# An antibody Fv against a Bacteroidota nucleotidyltransferase

The target was a nucleotidyltransferase from Bacteroidota, or possibly one domain of it. The site was mostly helical, with exposed aromatic side chains bordered by acidic residues, a short strand and loops. Every structure and binding outcome described here came from prediction, and none was measured.

Target sequence: MSYIDSHIDSINALCIKYNVNSLHVFGSAVTDRFNEDSDIDFLVVFESPVKYDYFNNYFDFKYALEDLLKRNIDLVEMKSIRNKYFLNEVNATKRKIYGN

Starting Fv: VH: EVQLVQSGAEVKKPGASVKVSCKASGYTFTNQFIHWVRQAPGQGLEWIGGILTGIGETFYRRKFQGRVTMTADTSTSTVYMELSSLRSEDTAVYYCAREGKISGLAFAYWGQGTLVTVSS VL: DVQVTQSPSSLSASVGDRVTITCRSSQSLELFPGRNRLSWYLHKPGKAPQLLIYEASKRASGVPDRFSGSGSGTDFTLTISSLQPEDFATYYCQQTYSSPMTFGQGTKVEIK

The two are predicted to dock like this:
């Protein structure tokens, strides 16, 4: 968490640039298991894709986060979650980074 | 192992519709885009469109808008592409494809292809 | 729409030859400095296309090091340093900078 917090202004700027409605972090990044080799899991909701190309926006945001945070990013679209046990893990650990 | 397995060859008459399936193996299905690409005889590769399987968001090349429908069934990890009002020019091998985790939207995984023949 | 154009449309070569294929985009494909949304594929009749190069210069997993990509912005090159018998195929560039994800028209590499 302190690693993510130290980049919070940059992450928020990326969220604005890439049409993010809300962003949460979850999984190991919010636990004491987090280290320099850990992936970071983000839960994202994008604004409605009326004014941007969804495919490019998704991957450009993912790549920008990977460049910023110097590790692999798992970017999960909130509406795609179907597994009840995965949803429970997300809800137990998630912390809001951006949006409402 | 990521695998994309497509339905078998189809022979159709002009004006008919065809529905090609693409079954994904593995549990990464719902947060991935599946793309469709075709190659007509003697022609290059042509991107048709894609779908984000978990939420059903679709994007179609303008040329196919109104004739193509892509859907996903998350319970069977299967994407469908339906092309209607078939013409002889739609004779092609149709591929489904998926980007790799790190390949920057490049299509790292491909189905084996489905030949669709449109003839009178 | 972004257009990509390959050159040449076809070429004849012998095993061992160095082969270069170019791809030119109607607009820059550079997303970030050093990050270009261009990929290269190999396609043989009766088989699915195979990804060779992504982000202009990065080899996909399992691709031999005789294949290399270079270029940025609007001009890109695929190089095969020493052509092997299995390399006679059609090669495609593809831009993934913006939808629609367009392919070049292809370059057929034939045995001389």
């Amino acid at each position: 968490m302190s690693y993510i917090d130290s980049h919070i202004d940059s992450i928020n700027a990326l969220c604005i640039k890439y049409n993010v409605n809300s962003l949460h972090v979850f999984g190991s990044a919010v636990t004491d298991r987090f280290n320099e080799d850990s992936d970071i899991d983000f839960l994202v909701v994008f604004e409605s894709p009326v004014k941007y190309d969804y495919f490019n926006n998704y991957f450009d945001f993912k790549y920008a986060l990977e460049d910023l945070l110097k590790r692999n990013i798992d970017l999960v679209e909130m509406k795609s979650i179907r597994n009840k046990y995965f949803l429970n893990e997300v809800n137990a650990t998630k912390r809001k980074i951006y949006g409402n | 192992e990521v695998q994309l397995v497509q339905s078998g060859a189809e022979v159709k008459k002009p004006g008919a519709s065809v529905k090609v399936s693409c079954k994904a193996s593995g549990y990464t299905f719902t947060n991935q885009f599946i793309h469709w690409v075709r190659q007509a005889p003697g022609q290059g590769l042509e991107w048709i469109g894609g779908i984000l399987t978990g939420i059903g968001e679709t994007f179609y090349r303008r040329k196919f808008q109104g004739r193509v429908t892509m859907t996903a069934d998350t319970s069977t990890s299967t994407v469908y592409m339906e092309l209607s009002s078939l013409r002889s020019e739609d004779t092609a091998v149709y591929y489904c494809a998926r980007e790799g985790k790190i390949s920057g939207l490049a299509f790292a995984y491909w189905g084996q292809g489905t030949l669709v023949t449109v003839s009178s | 729409d972004v257009q990509v154009t390959q050159s040449p449309s076809s070429l004849s070569a012998s095993v061992g030859d160095r082969v270069t294929i170019t791809c030119r985009s109607s607009q820059s494909l550079e997303l970030f400095p050093g990050r270009n949304r261009l990929s290269w594929y190999l396609h043989k009749p009766g088989k699915a296309p195979q990804l060779l190069i992504y982000e202009a210069s990065k080899r996909a997993s399992g691709v031999p090091d005789r294949f290399s990509g270079s270029g940025s912005g609007t001009d890109f090159t695929l190089t095969i340093s020493s052509l092997q018998p299995e390399d006679f195929a059609t090669y495609y560039c593809q831009q993934t900078y913006s939808s629609p994800m367009t392919f070049g028209q292809g370059t057929k590499v034939e045995i001389k």

Binder residues carry H: or L: for the heavy or light chain, target residues have no prefix, and numbering is sequential along each chain.

At the start, H:F33 lay against the target's aromatic patch of Y54, F55, Y58 and F59. CDR-H2 reached the stretch from E77 to R82, while CDR-L1 met D60, Y63 and A64. Each step edited the incumbent, the best design up to that point, and was judged against it.

## Step 1: L:Y97H

L:Y97 in CDR-L3 only grazed N56. With histidine in its place, the predicted strength of binding stayed about the same, and the incumbent was kept. The histidine found no lasting partner, although elsewhere H:K101 gained a salt bridge to D39. The tyrosine had probably contributed little.

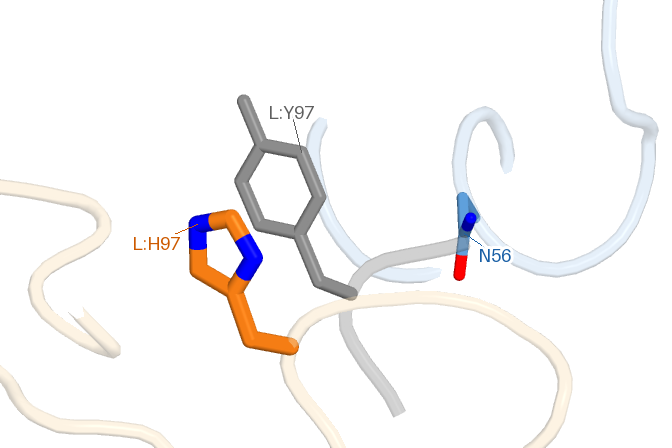
L:Y97H beside N56, with the old side chain in gray, the new one in orange and the target in blue. Throughout, dashed lines are the polar contacts of just the one model drawn; the description keeps to bonds found in a majority of the models.

## Step 2: H:I55M

H:I55 in CDR-H2 rested against E77, K79 and S80. Modelled engagement by the methionine variant waned sharply, and the edit was dropped. The complex could not be placed reliably, so its contacts were unknown. A compact, branched isoleucine may have fitted this surface better than a longer, more flexible chain of similar hydrophobicity.

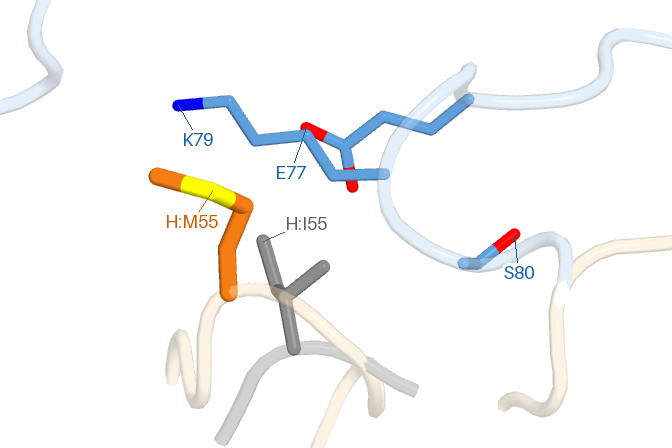
H:I55M with target residues E77, K79 and S80.

## Step 3: L:Y97Q

The tyrosine that brushed N56 was now changed to glutamine. The predicted bond with the target was about as strong as in the incumbent, which stayed. Glutamine, like histidine, made no persistent contact, suggesting that this position did not need an aromatic ring.

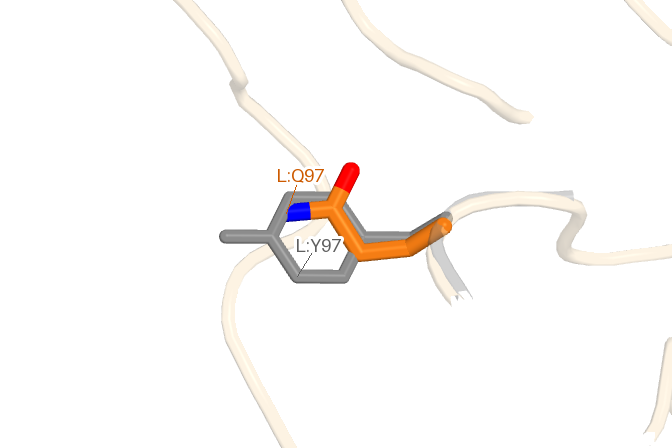
L:Y97Q, with the old binder superposed on the new pose and no target residue near enough to draw.

## Step 4: H:G54N

H:G54 in CDR-H2 hydrogen-bonded to R82 through its backbone. Changing it to asparagine decreased the predicted affinity, and glycine was retained. No dependable pose emerged. The added side chain may have crowded the interface or disturbed a loop conformation that glycine adopts easily.

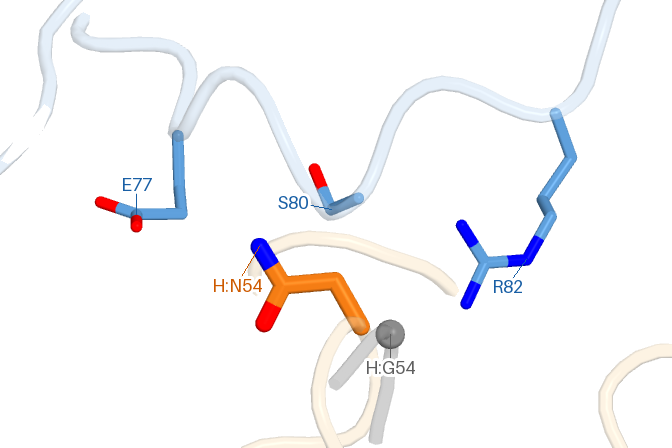
The H:G54N variant superposed on the earlier design's pose, with E77, S80 and R82.

## Step 5: H:I102V

H:I102 in CDR-H3 had no consistent contact with the target. Shortening it to valine moved computed binding in neither direction, and the incumbent stood. Valine also lacked a steady partner. Elsewhere, H:F33 lost its packing on Y54 and the H:G104 backbone lost its hydrogen bond to Y63, with no evident cost.

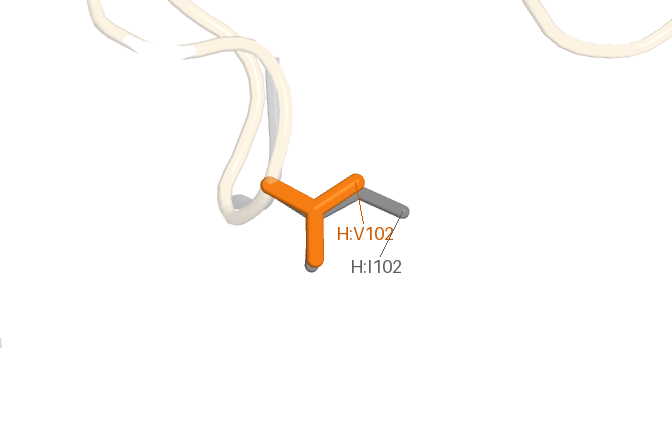
H:I102V, with the old binder overlaid on the new pose and no target residue within drawing range.

## Step 6: H:F59L

H:F59 in CDR-H2 lay against the target's F55. The leucine variant was predicted to associate less readily than the incumbent and was set aside. Its pose was uncertain, but leucine probably could not replace the broad, flat face that phenylalanine offered to another aromatic ring.

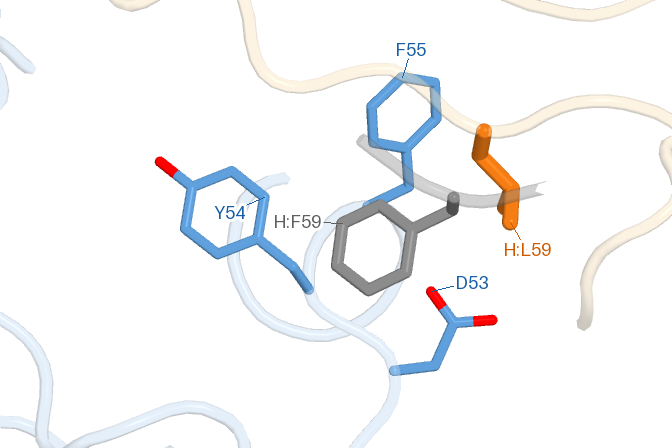
H:F59L with target residues D53, Y54 and F55.

## Step 7: H:L52H

H:L52, also in CDR-H2, touched Y54. For the histidine variant, the predicted strength of binding grew, and it became the incumbent.

H:H52 kept the contact with Y54 and also reached E77. Nearby, H:T30 packed against S80 and hydrogen-bonded to its backbone, while the hydrogen bonds from H:N31 to Y58 and from the H:G104 backbone to Y63 disappeared. A flat but polar ring plausibly suited a spot between a tyrosine and a carboxylate better than leucine had.

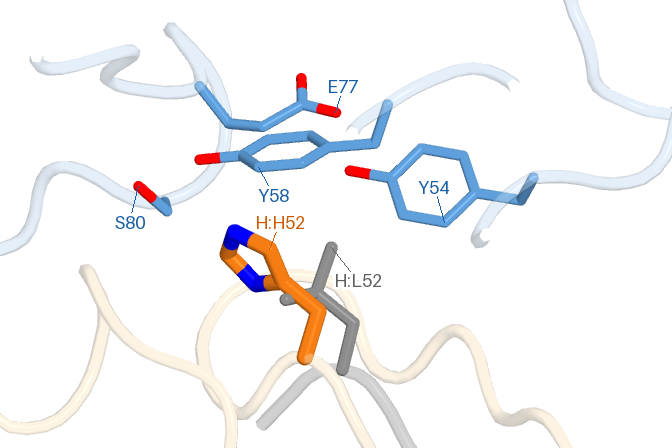
H:L52H among Y54, Y58, E77 and S80.

## Step 8: H:F33V

H:F33 in CDR-H1 spanned Y54, F55, Y58 and F59. With valine there, predicted engagement fell steeply, and the edit was discarded. No credible arrangement of the complex was obtained. Valine was probably too short to cover the aromatic patch, leaving a gap at the centre of the interface.

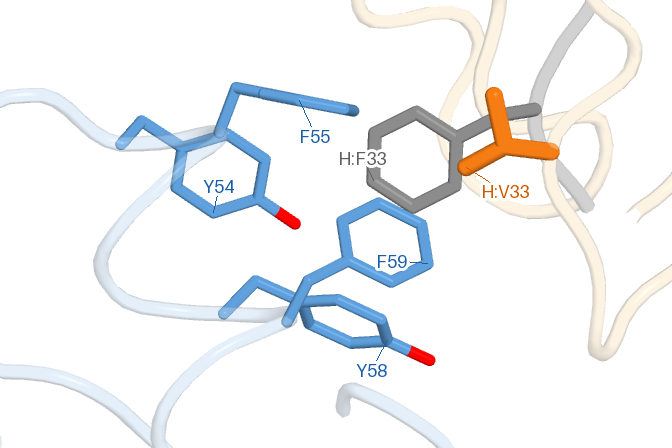
H:F33V with the target's Y54, F55, Y58 and F59.

## Step 9: H:H52N

The histidine from step 7, seated against Y54 and E77, was changed to asparagine. The modelled bond with the target was weaker than in the incumbent, so histidine stayed.

Asparagine hydrogen-bonded to both residues and still packed against Y54, but packing on E77 was gone, as were the contacts between H:T30 and S80. Since both leucine and asparagine ranked below histidine, the position seemed to favor ring shape and polarity together. New hydrogen bonds need not pay, because their partners must first give up water.

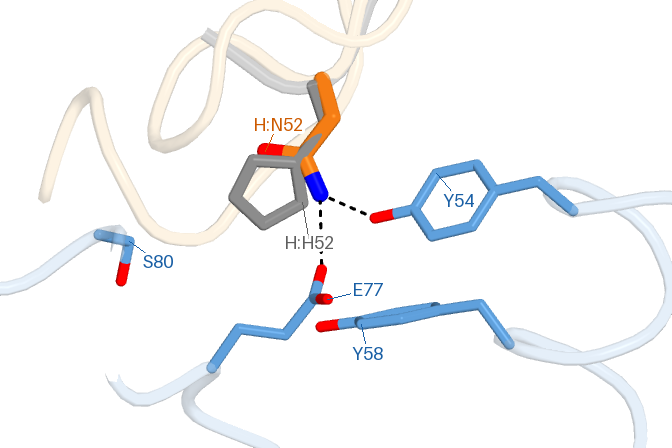
H:H52N among Y54, Y58, E77 and S80.

## Step 10: L:R37E

L:R37 in CDR-L1 leaned on Y63 and, in this incumbent, formed a salt bridge with E66 rather than its original partner D60. Glutamate there greatly decreased the expected affinity and was not kept. The variant had no trustworthy pose. The reversed charge was probably repelled by this acidic helix face, and the shorter chain may also have covered Y63 poorly.

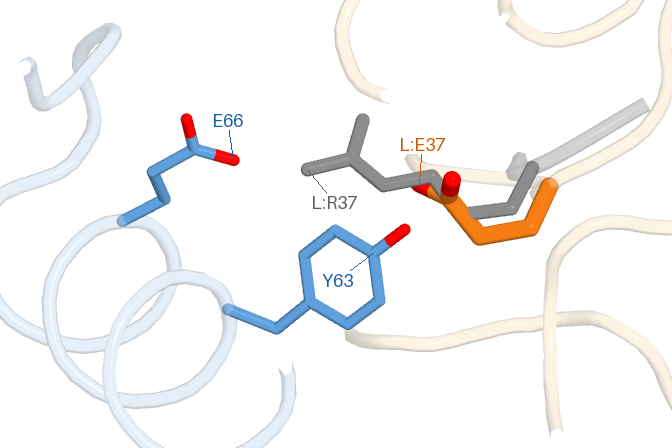
The L:R37E variant overlaid on the earlier design's pose, with Y63 and E66.

## Step 11: L:S99R

L:S99 in CDR-L3 sat against F55. With arginine, predicted binding showed no clear shift, and the incumbent remained. Arginine preserved that contact and added a salt bridge to D53. The cost of desolvating and ordering a long, charged side chain may have cancelled the attraction.

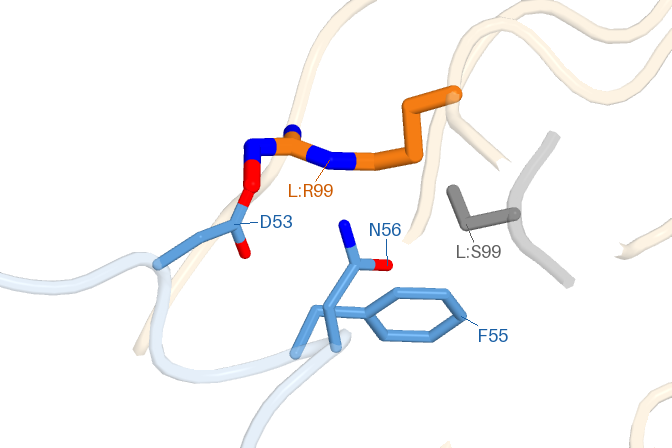
L:S99R with D53, F55 and N56.

## Step 12: L:M101L

L:M101, further along CDR-L3, also contacted F55. The leucine variant was predicted to associate more readily and became the incumbent, carrying H:L52H + L:M101L.

Leucine still met F55, and the L:S99 backbone gained a hydrogen bond to N56. The less flexible side chain may have settled the loop in a position that allowed this bond.

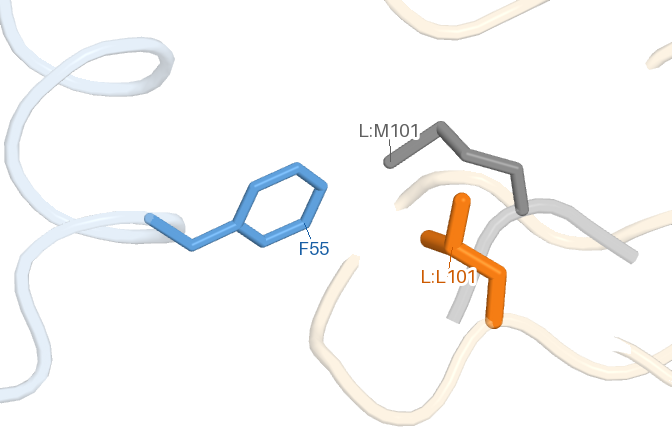
L:M101L beside target residue F55.

## Step 13: H:G54N

Asparagine was tried again at H:G54, whose backbone still bonded to R82 in the updated incumbent. The computed strength of binding shrank drastically, and the edit was rejected.

This time the contacts could be read. The bond to R82 survived, and asparagine packed against S80 and hydrogen-bonded to its backbone, while H:T30 lost those same interactions. H:F29 also picked up F86. Asparagine appeared to displace H:T30, though that exchange hardly explained so large a drop. Crowding or strain in the loop would fit both this result and step 4.

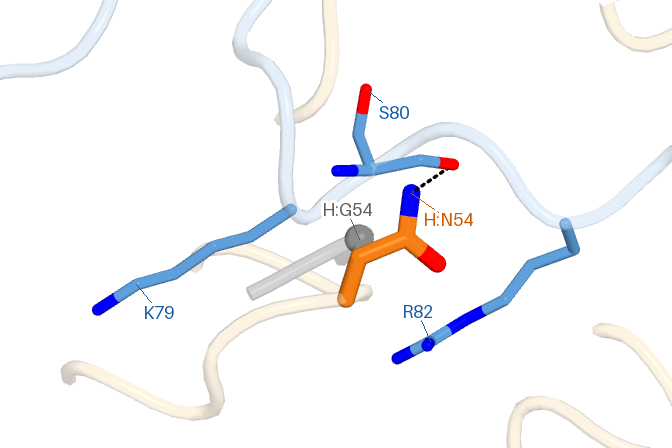
H:G54N with K79, S80 and R82.

## Step 14: L:S98R

L:S98 in CDR-L3 made only glancing contact with N56. Predicted engagement by the arginine variant persisted essentially unchanged, and serine was kept. Arginine lay along N56 and formed a salt bridge with D60, but L:F32 lost its contact with D67 and L:R35 its salt bridge to E66. Gains in one loop were apparently offset in another.

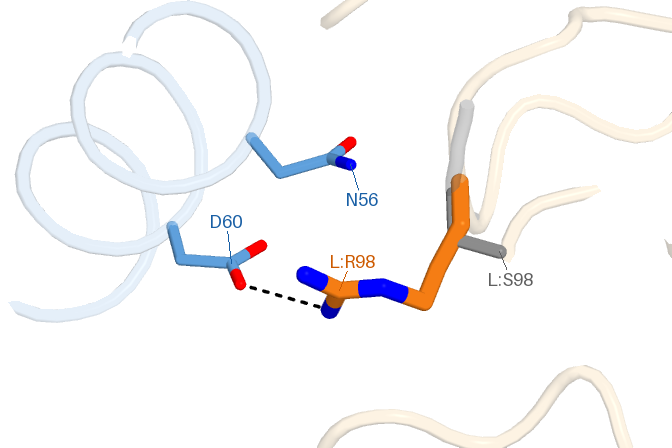
L:S98R with N56 and D60.

## Step 15: H:I102V

By now H:I102 had come to rest on N72, and valine was tried there again. The predicted bond was about as strong as in the incumbent, which was retained. Valine reached N72 too, so isoleucine's extra carbon seemed dispensable in either setting.

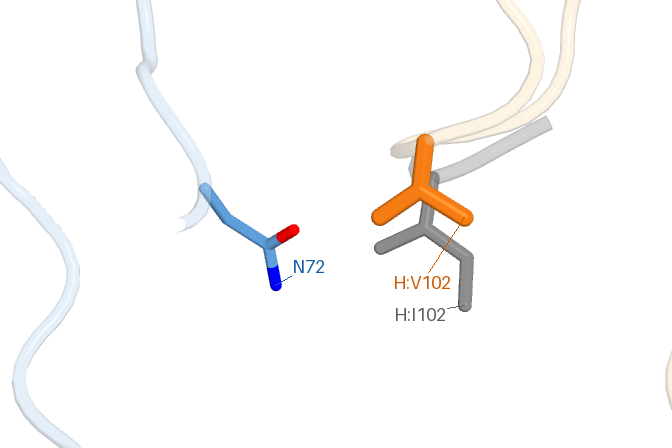
H:I102V beside target residue N72.

## Step 16: L:S99A

L:S99 touched F55 and hydrogen-bonded to N56 through its backbone. The change to alanine increased the predicted affinity, and the variant became the incumbent.

Alanine kept both interactions, neither of which required a hydroxyl. Framework residue H:W47 now met F55 and H:F59 reached D53, while L:L101 lost contact with F55 and L:R35 lost its salt bridge to E66. A small nonpolar group may have let the Fv seat better around F55 than serine or, in the earlier background, arginine did, although the mixed contact changes did not establish a cause.

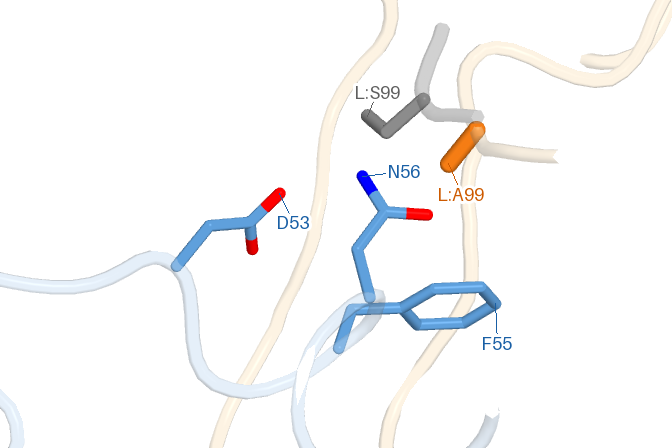
L:S99A with D53, F55 and N56.

## The best design and what the target wanted

The top variant in the series was H:L52H + L:M101L + L:S99A. Its predicted binding was far better than that of the start, and its interface was modelled with confidence.

Final Fv: VH: EVQLVQSGAEVKKPGASVKVSCKASGYTFTNQFIHWVRQAPGQGLEWIGGIHTGIGETFYRRKFQGRVTMTADTSTSTVYMELSSLRSEDTAVYYCAREGKISGLAFAYWGQGTLVTVSS VL: DVQVTQSPSSLSASVGDRVTITCRSSQSLELFPGRNRLSWYLHKPGKAPQLLIYEASKRASGVPDRFSGSGSGTDFTLTISSLQPEDFATYYCQQTYSAPLTFGQGTKVEIK

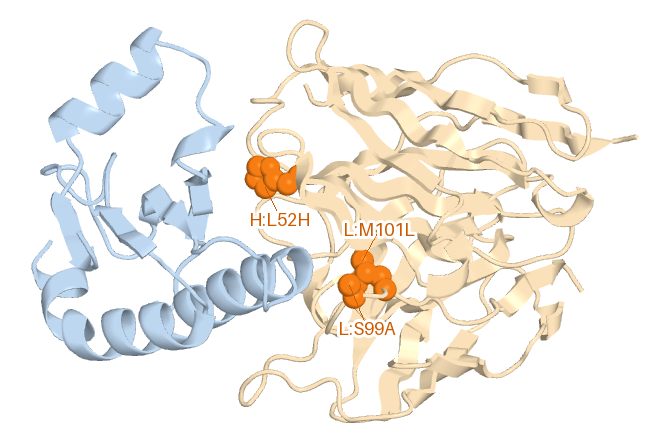
The whole final complex, with the target in pale blue, the binder in pale orange and the side chains that differ from the start as orange spheres.

The predictions favored aromatic cover for the target's aromatic patch, with phenylalanine at H:33 across Y54, F55, Y58 and F59, and another at H:59 against F55. Smaller aliphatic residues fared worse at both. On the light-chain side of F55, they favored alanine at L:99 and leucine at L:101, with the loop backbone bonded to N56.

Toward the stretch from E77 to R82, the preferred residues were histidine at H:52, bridging Y54 and E77, glycine at H:54 and branched isoleucine at H:55. Asparagine at H:52 or H:54 and methionine at H:55 were changes to avoid, as was an acid in place of L:R37, which lay on Y63 amid acidic neighbors.

L:97, L:98 and H:102 tolerated the edits tried without gaining from them, and arginines that added salt bridges from CDR-L3 brought no net benefit. Overall, the predictions favored modestly sized side chains that fitted around Y54 and F55 over extra charge at the rim.